# A nanobody against ribosomal protein uS11, swap by swap

The starting design was a nanobody set against a strand-and-loop face of uS11, a small ribosomal subunit protein from Dictyoglomus turgidum.

Target sequence: MAKKKRTRGPKKEKRIVPVGVAHINSTFNNTIVTITDPEGNVLTWGSGGTAGFKGTKKGTPFAAQLAAEMAAKKAISEYGMKKVDVLVKGPGPGRETAIRALQAAGLEISLIKDVTPIPHNGCRPPRRRRV

Starting nanobody: EVQLVESGGGLVQAGGSLRLSCVASGISVEDSLLAWYRQPPGNERDWVATILLDETFYADSVKGRFTVSRDNAKNTLYLQMNSLEPEDTATYYCWDQDNKIWGQGTLVTVSS

The two are predicted to dock like this:
Amino acid sequence: MAKKKRTRGPKKEKRIVPVGVAHINSTFNNTIVTITDPEGNVLTWGSGGTAGFKGTKKGTPFAAQLAAEMAAKKAISEYGMKKVDVLVKGPGPGRETAIRALQAAGLEISLIKDVTPIPHNGCRPPRRRRV
Amino acid sequence: EVQLVESGGGLVQAGGSLRLSCVASGISVEDSLLAWYRQPPGNERDWVATILLDETFYADSVKGRFTVSRDNAKNTLYLQMNSLEPEDTATYYCWDQDNKIWGQGTLVTVSS
């Protein structure tokens, strides 16, 4: 780590964070989008629940779109964020939709990396059935 | 009204362990964006760790040594601190980011 970033005080102060990391965790039951500074301190977030959805509808692509839009708009307006690396995990149907929503909201995406954990014995995580 | 009450601070020797607690009222820790911050003597508050739903995040200086967790039945946030160093000496605060509420703080002193 080249420089330890000093953590700012509470959110109400205008702090400029032009580059950050978007963490997308997409499950069949919910999509959570969390935007952090480069050190991992959470700045803003959105989820299917904060977008107003309930139950398994929180995991739909539309809920994921709104979750990502909410997080991205706050990151831009409150922190002046310009670009993010995207770390995505989970098998949910909202993964790609959330990524596109970040870009559509105005964030430049520098990198997309799938960080989904790989099970030890080769078993795959639960997935939507293909039909 | 949201209230956060920290406890568990104290004096501990370097290499030791300590668990901090933050009891919440007026919110559900299960559904809240909660964090630990610390303020070393004479310095600004520094971010330590954050928990949000299934996600945890840690400052580089504490990764591998500290673990943030919660107990939904007790509506309590925890910070397990292992392998403590004198540089970890600070007042530790619980923070509810969405409601912008701090706890009162609990002092941790790590002697060399």

All structures and gains or losses in binding were computed, and none was checked by experiment. Numbering runs sequentially along each chain, not by an antibody scheme.

The binder's Leu33 in CDR1 and Thr50, Leu52, Leu53 and Phe57 in CDR2 covered a largely nonpolar patch around target Ile32, Val42 and Trp45. Framework residues Tyr37 and Trp47 met the target loop containing Asn41, while Gln97 and Asp98 in CDR3 supplied hydrogen bonds.

## Candidate 1: D98W

The binder's Asp98 hydrogen-bonded to target Trp45. With tryptophan in its place, the candidate was predicted to bind far worse. It had no reliable placement on the target, perhaps because a bulky ring could not replace a small hydrogen-bond acceptor.

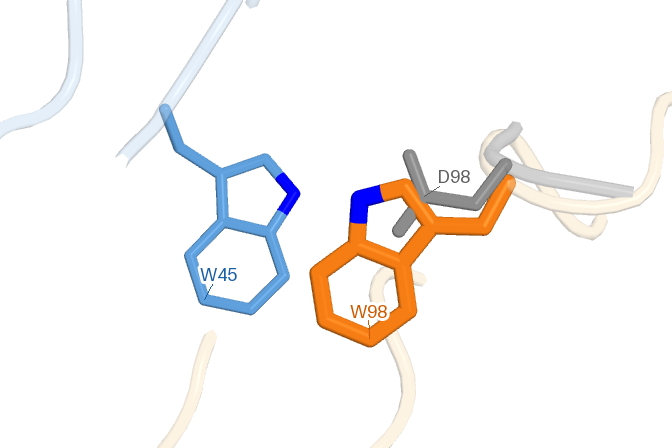
D98W beside target Trp45, with the old side chain in gray, the new one in orange and the target in blue. In every panel, a dashed line is a polar contact in that particular model; the discussion ignores those that don't recur across predictions.

## Candidate 2: D31E

Asp31, in the binder's CDR1, only grazed target Trp45. Lengthening it to glutamate left predicted binding about the same, and the swap was not kept. Glu31 stayed just as peripheral, although the pose shifted and binder Arg45 gained contact with target Pro10.

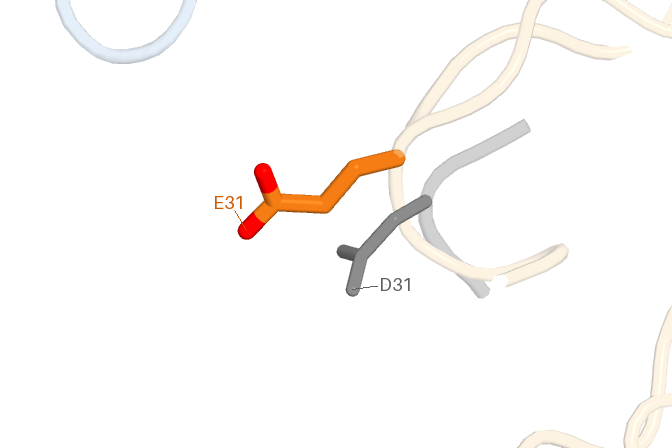
D31E, with no target residue near enough to draw.

## Candidate 3: L52Y, E55Y and W95Y

Tyrosine replaced three binder residues. Leu52 had rested on target Trp45, Glu55 had hydrogen-bonded to target Asn25 and formed a salt bridge with Lys89, and Trp95 had leaned on target Pro10. The modelled interaction got much weaker, with no dependable pose. Two added rings may have crowded CDR2, but no single swap could be blamed.

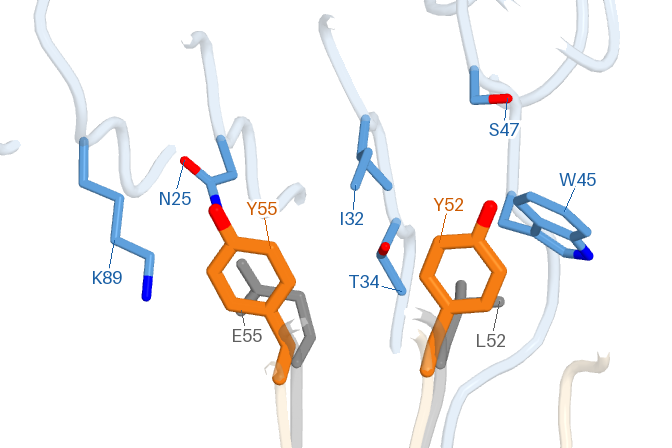
L52Y and E55Y among target residues including Asn25, Ile32, Trp45 and Lys89.

## Candidate 4: W95V

The binder's Trp95, which lay against target Pro10, was reduced to valine. This swap was predicted to boost binding, and the candidate became the baseline. Val95 made no lasting target contact, the pose shifted, and binder Gln97 lost its hydrogen bond to the backbone of target Leu43. These contact losses did not explain the gain.

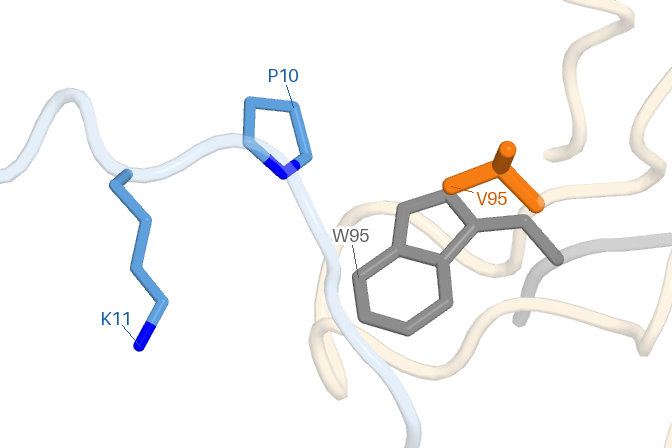
W95V with target Pro10 and Lys11.

## Candidate 5: L52P

Proline replaced binder Leu52, a packing partner of target Trp45. The result was a far poorer predicted binder than the baseline. It sat in a different pose, with Pro52 against target Ile32 and its backbone hydrogen-bonded to target Asn25. Proline restricts backbone geometry, so it may have reshaped CDR2 as well as removing the leucine's contact.

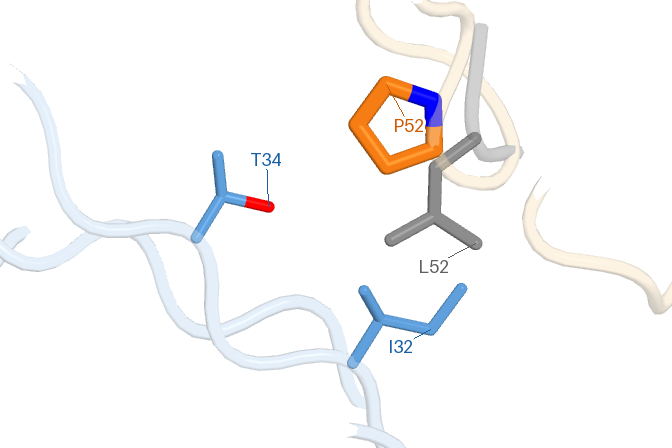
L52P with target Ile32 and Thr34.

## Candidate 6: L33N

The binder's Leu33 nestled against target Val42 and Trp45. Asparagine there was predicted to diminish binding sharply, and no convincing pose emerged. Although similar to leucine in size, it has a polar amide that is costly to bury and probably suited these nonpolar neighbours poorly.

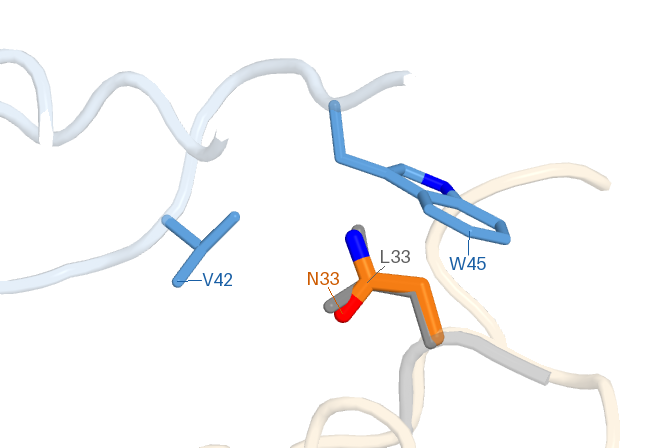
L33N with target Val42 and Trp45.

## Candidate 7: L33V

The same leucine, spanning target Val42 and Trp45, was changed to valine. This candidate was predicted to bind far worse and could not be placed reliably. Nonpolar character alone was apparently insufficient: valine is shorter and branches nearer the backbone, so it may not have reached both partners.

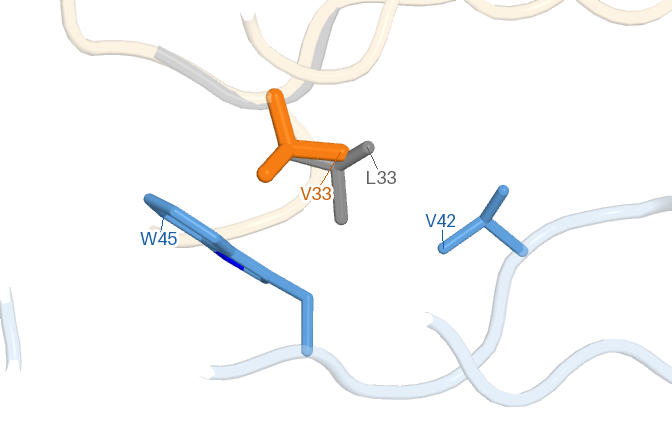
L33V with target Val42 and Trp45.

## Candidate 8: E55L

In the baseline, binder Glu55 made a hydrogen bond to target Asn25 and a salt bridge to target Lys89. With leucine there, the modelled interaction got stronger, and the swap was carried forward. Leu55 packed against target Asn25 and Ile32. Exposed polar pairings compete with water, so covering the nonpolar Ile32 was plausibly worth more than the bonds given up.

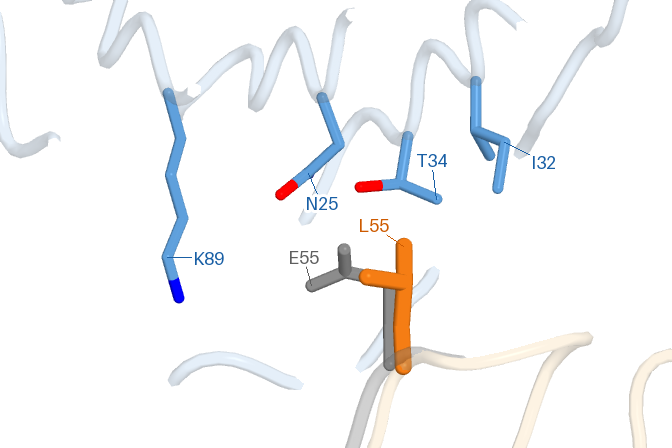
E55L with target Asn25, Ile32, Thr34 and Lys89.

## Candidate 9: D98S

Serine replaced binder Asp98, the hydrogen-bond partner of target Trp45. The swap was predicted to diminish binding greatly. Ser98 only brushed the tryptophan, suggesting that its short, neutral side chain could not stand in for the carboxylate.

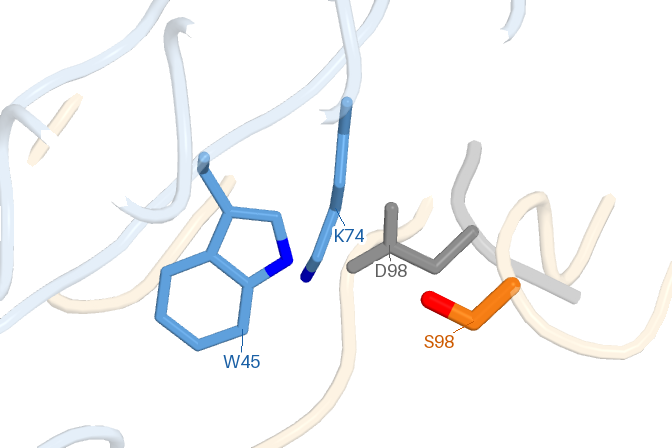
D98S with target Trp45 and Lys74.

## Candidate 10: S28T, V95W and I101F

The binder's Ser28, Val95 and Ile101, none in steady contact with the target, became threonine, the original tryptophan and phenylalanine, respectively. Together they made a better predicted binder, which became the baseline.

The new residues made no steady target contact either. Elsewhere, binder Trp47 gained a hydrogen bond to target Asn41, and binder Gln97 traded its bond to the target's Val42 backbone for bonds to the Leu43 backbone and Tyr79. The benefit was probably indirect and could not be assigned to one swap. Tryptophan's return also suggested that valine at position 95 was not needed in every context.

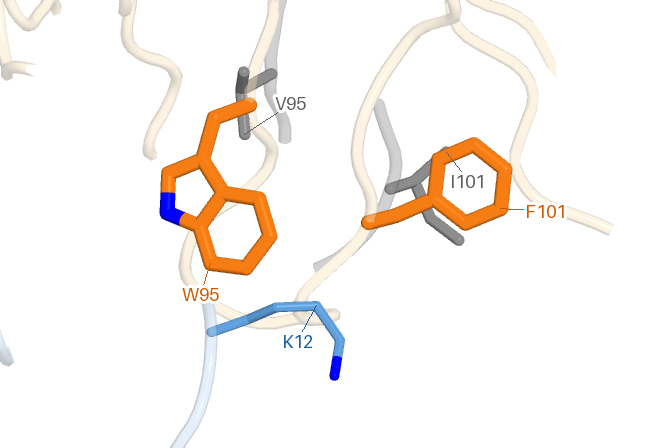
I101F and V95W with target Lys12.

## Candidate 11: F57V

Binder Phe57 lay across target His23, Thr36 and Val42. When it became valine, the modelled interaction got far weaker and no trustworthy pose remained. A small branched side chain probably could not cover the same breadth as the ring.

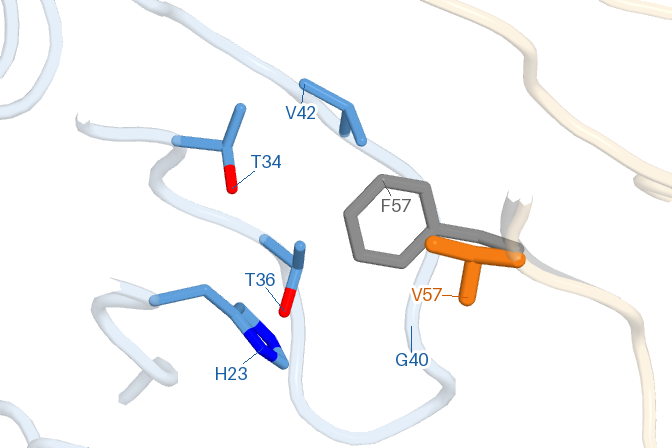
F57V among target residues including His23, Thr36 and Val42.

## Candidate 12: T50L, L53I and F57Y

These swaps altered the binder's CDR2, where Thr50 touched target Val42, Leu53 touched target Ile32, and Phe57 covered target His23, Thr36 and Val42. The candidate was predicted to bind much worse, and its placement was uncertain. Extra bulk, altered branching or an added hydroxyl could each have disturbed a close fit, but their effects were not separated.

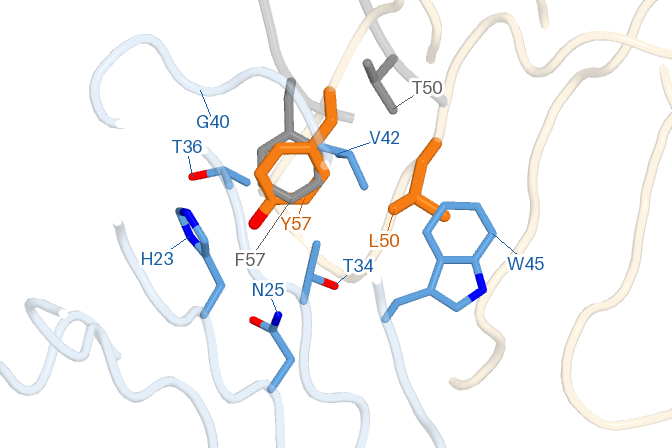
F57Y and T50L among target residues including His23, Thr36, Val42 and Trp45.

## Candidate 13: L33A

Binder Leu33, still against target Val42 and Trp45, was trimmed to alanine. This gave a much poorer predicted binder with no well-defined pose. Taken with asparagine and valine, the result suggested that the position needed both reach and nonpolar character.

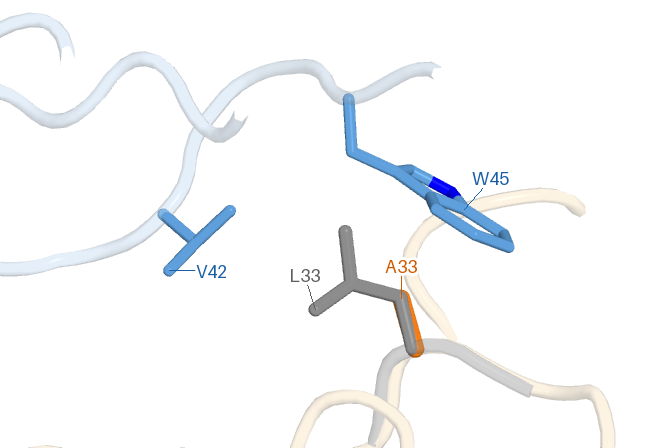
L33A with target Val42 and Trp45.

## Candidate 14: E30A

Glu30, in the binder's CDR1, had no persistent target partner. With alanine there, the modelled interaction was essentially unchanged, and the baseline stood. Ala30 also lacked a partner, consistent with a position outside the interface.

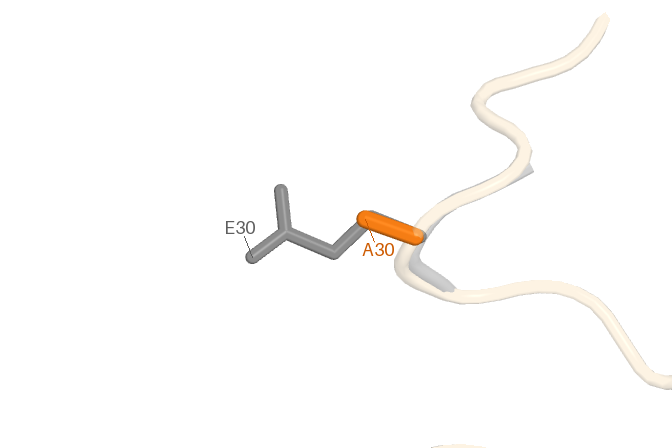
E30A, with no target residue near enough to draw.

## Candidate 15: L33N, L53N and D98E

Asparagines replaced binder Leu33, which touched target Val42 and Trp45, and binder Leu53, which touched target Ile32. Binder Asp98, bonded to target Trp45, became glutamate. The combination was predicted to bind far worse.

In a different pose, Asn33 skimmed target Ile112, Lys113 and Asp114, Asn53 skimmed target Arg95 and Asp114, and Glu98 found no steady partner. L33N had been damaging alone, so the other swaps' shares remained unclear.

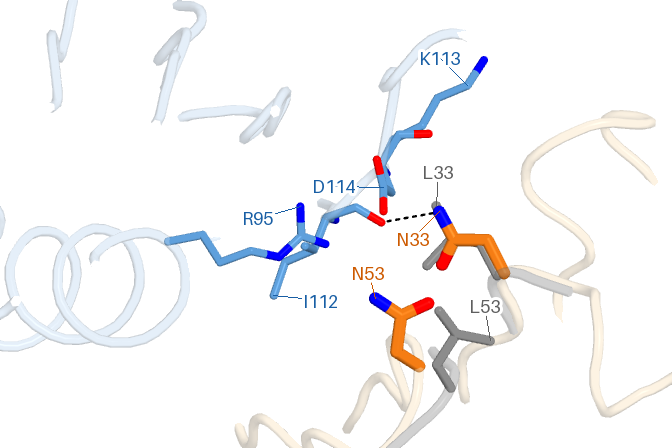
L33N and L53N with target Arg95, Ile112, Lys113 and Asp114.

## Candidate 16: L55F

The binder's Leu55, resting on target Asn25 and Ile32, was enlarged to phenylalanine. This was predicted to diminish binding severely. Phe55 kept both partners, but the pose shifted. The contacts alone did not explain the loss, though a rigid ring may have fitted less comfortably than leucine.

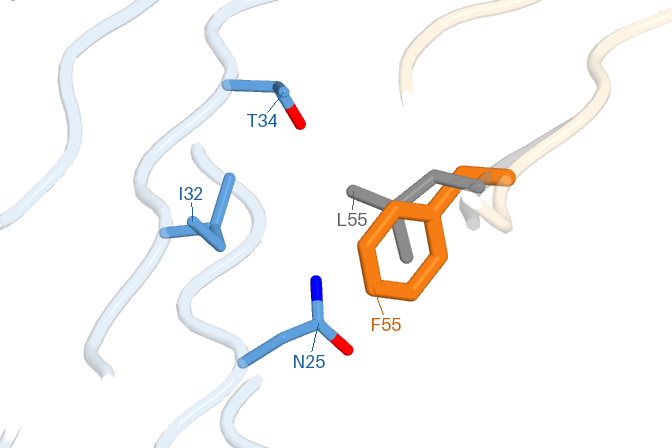
L55F with target Asn25, Ile32 and Thr34.

## The final design

Candidate 10 was the best overall: EVQLVESGGGLVQAGGSLRLSCVASGITVEDSLLAWYRQPPGNERDWVATILLDLTFYADSVKGRFTVSRDNAKNTLYLQMNSLEPEDTATYYCWDQDNKFWGQGTLVTVSS

It carried S28T, E55L and I101F, with position 95 back at tryptophan. It was predicted to bind far better than the starting design, and its interface was modelled with confidence.

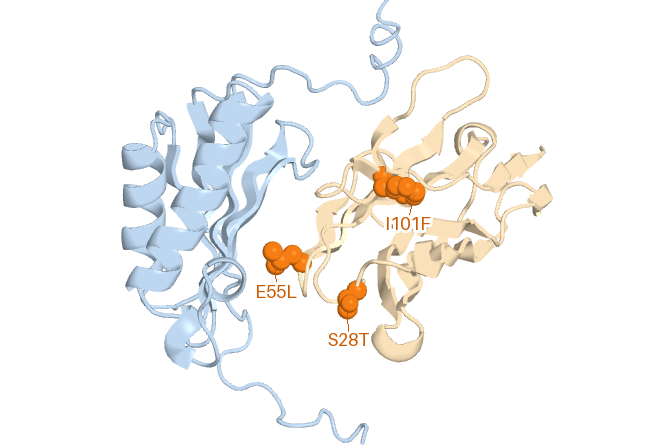
The final complex, with the target in pale blue, the binder in pale orange and side chains that differ from the start as orange spheres.

## What this target wants from a binder

The predictions favored closely fitted, mostly nonpolar cover for target Ile32, Val42 and Trp45. On the binder, that meant leucine at 33 and 52, a broad phenylalanine ring at 57, and leucine over glutamate or phenylalanine at 55. Binder Thr50 and Leu53 completed the patch, though neither was changed alone.

Around it, the predictions favored hydrogen bonds, most clearly between binder Asp98 and target Trp45. The best model also joined binder Tyr37 and Trp47 to target Asn41, and binder Gln97 to target Leu43 and Tyr79.

The swaps the predictions disfavored were shorter or polar residues at 33, proline at 52, an aromatic ring at 55, valine at 57, and serine or tryptophan at 98.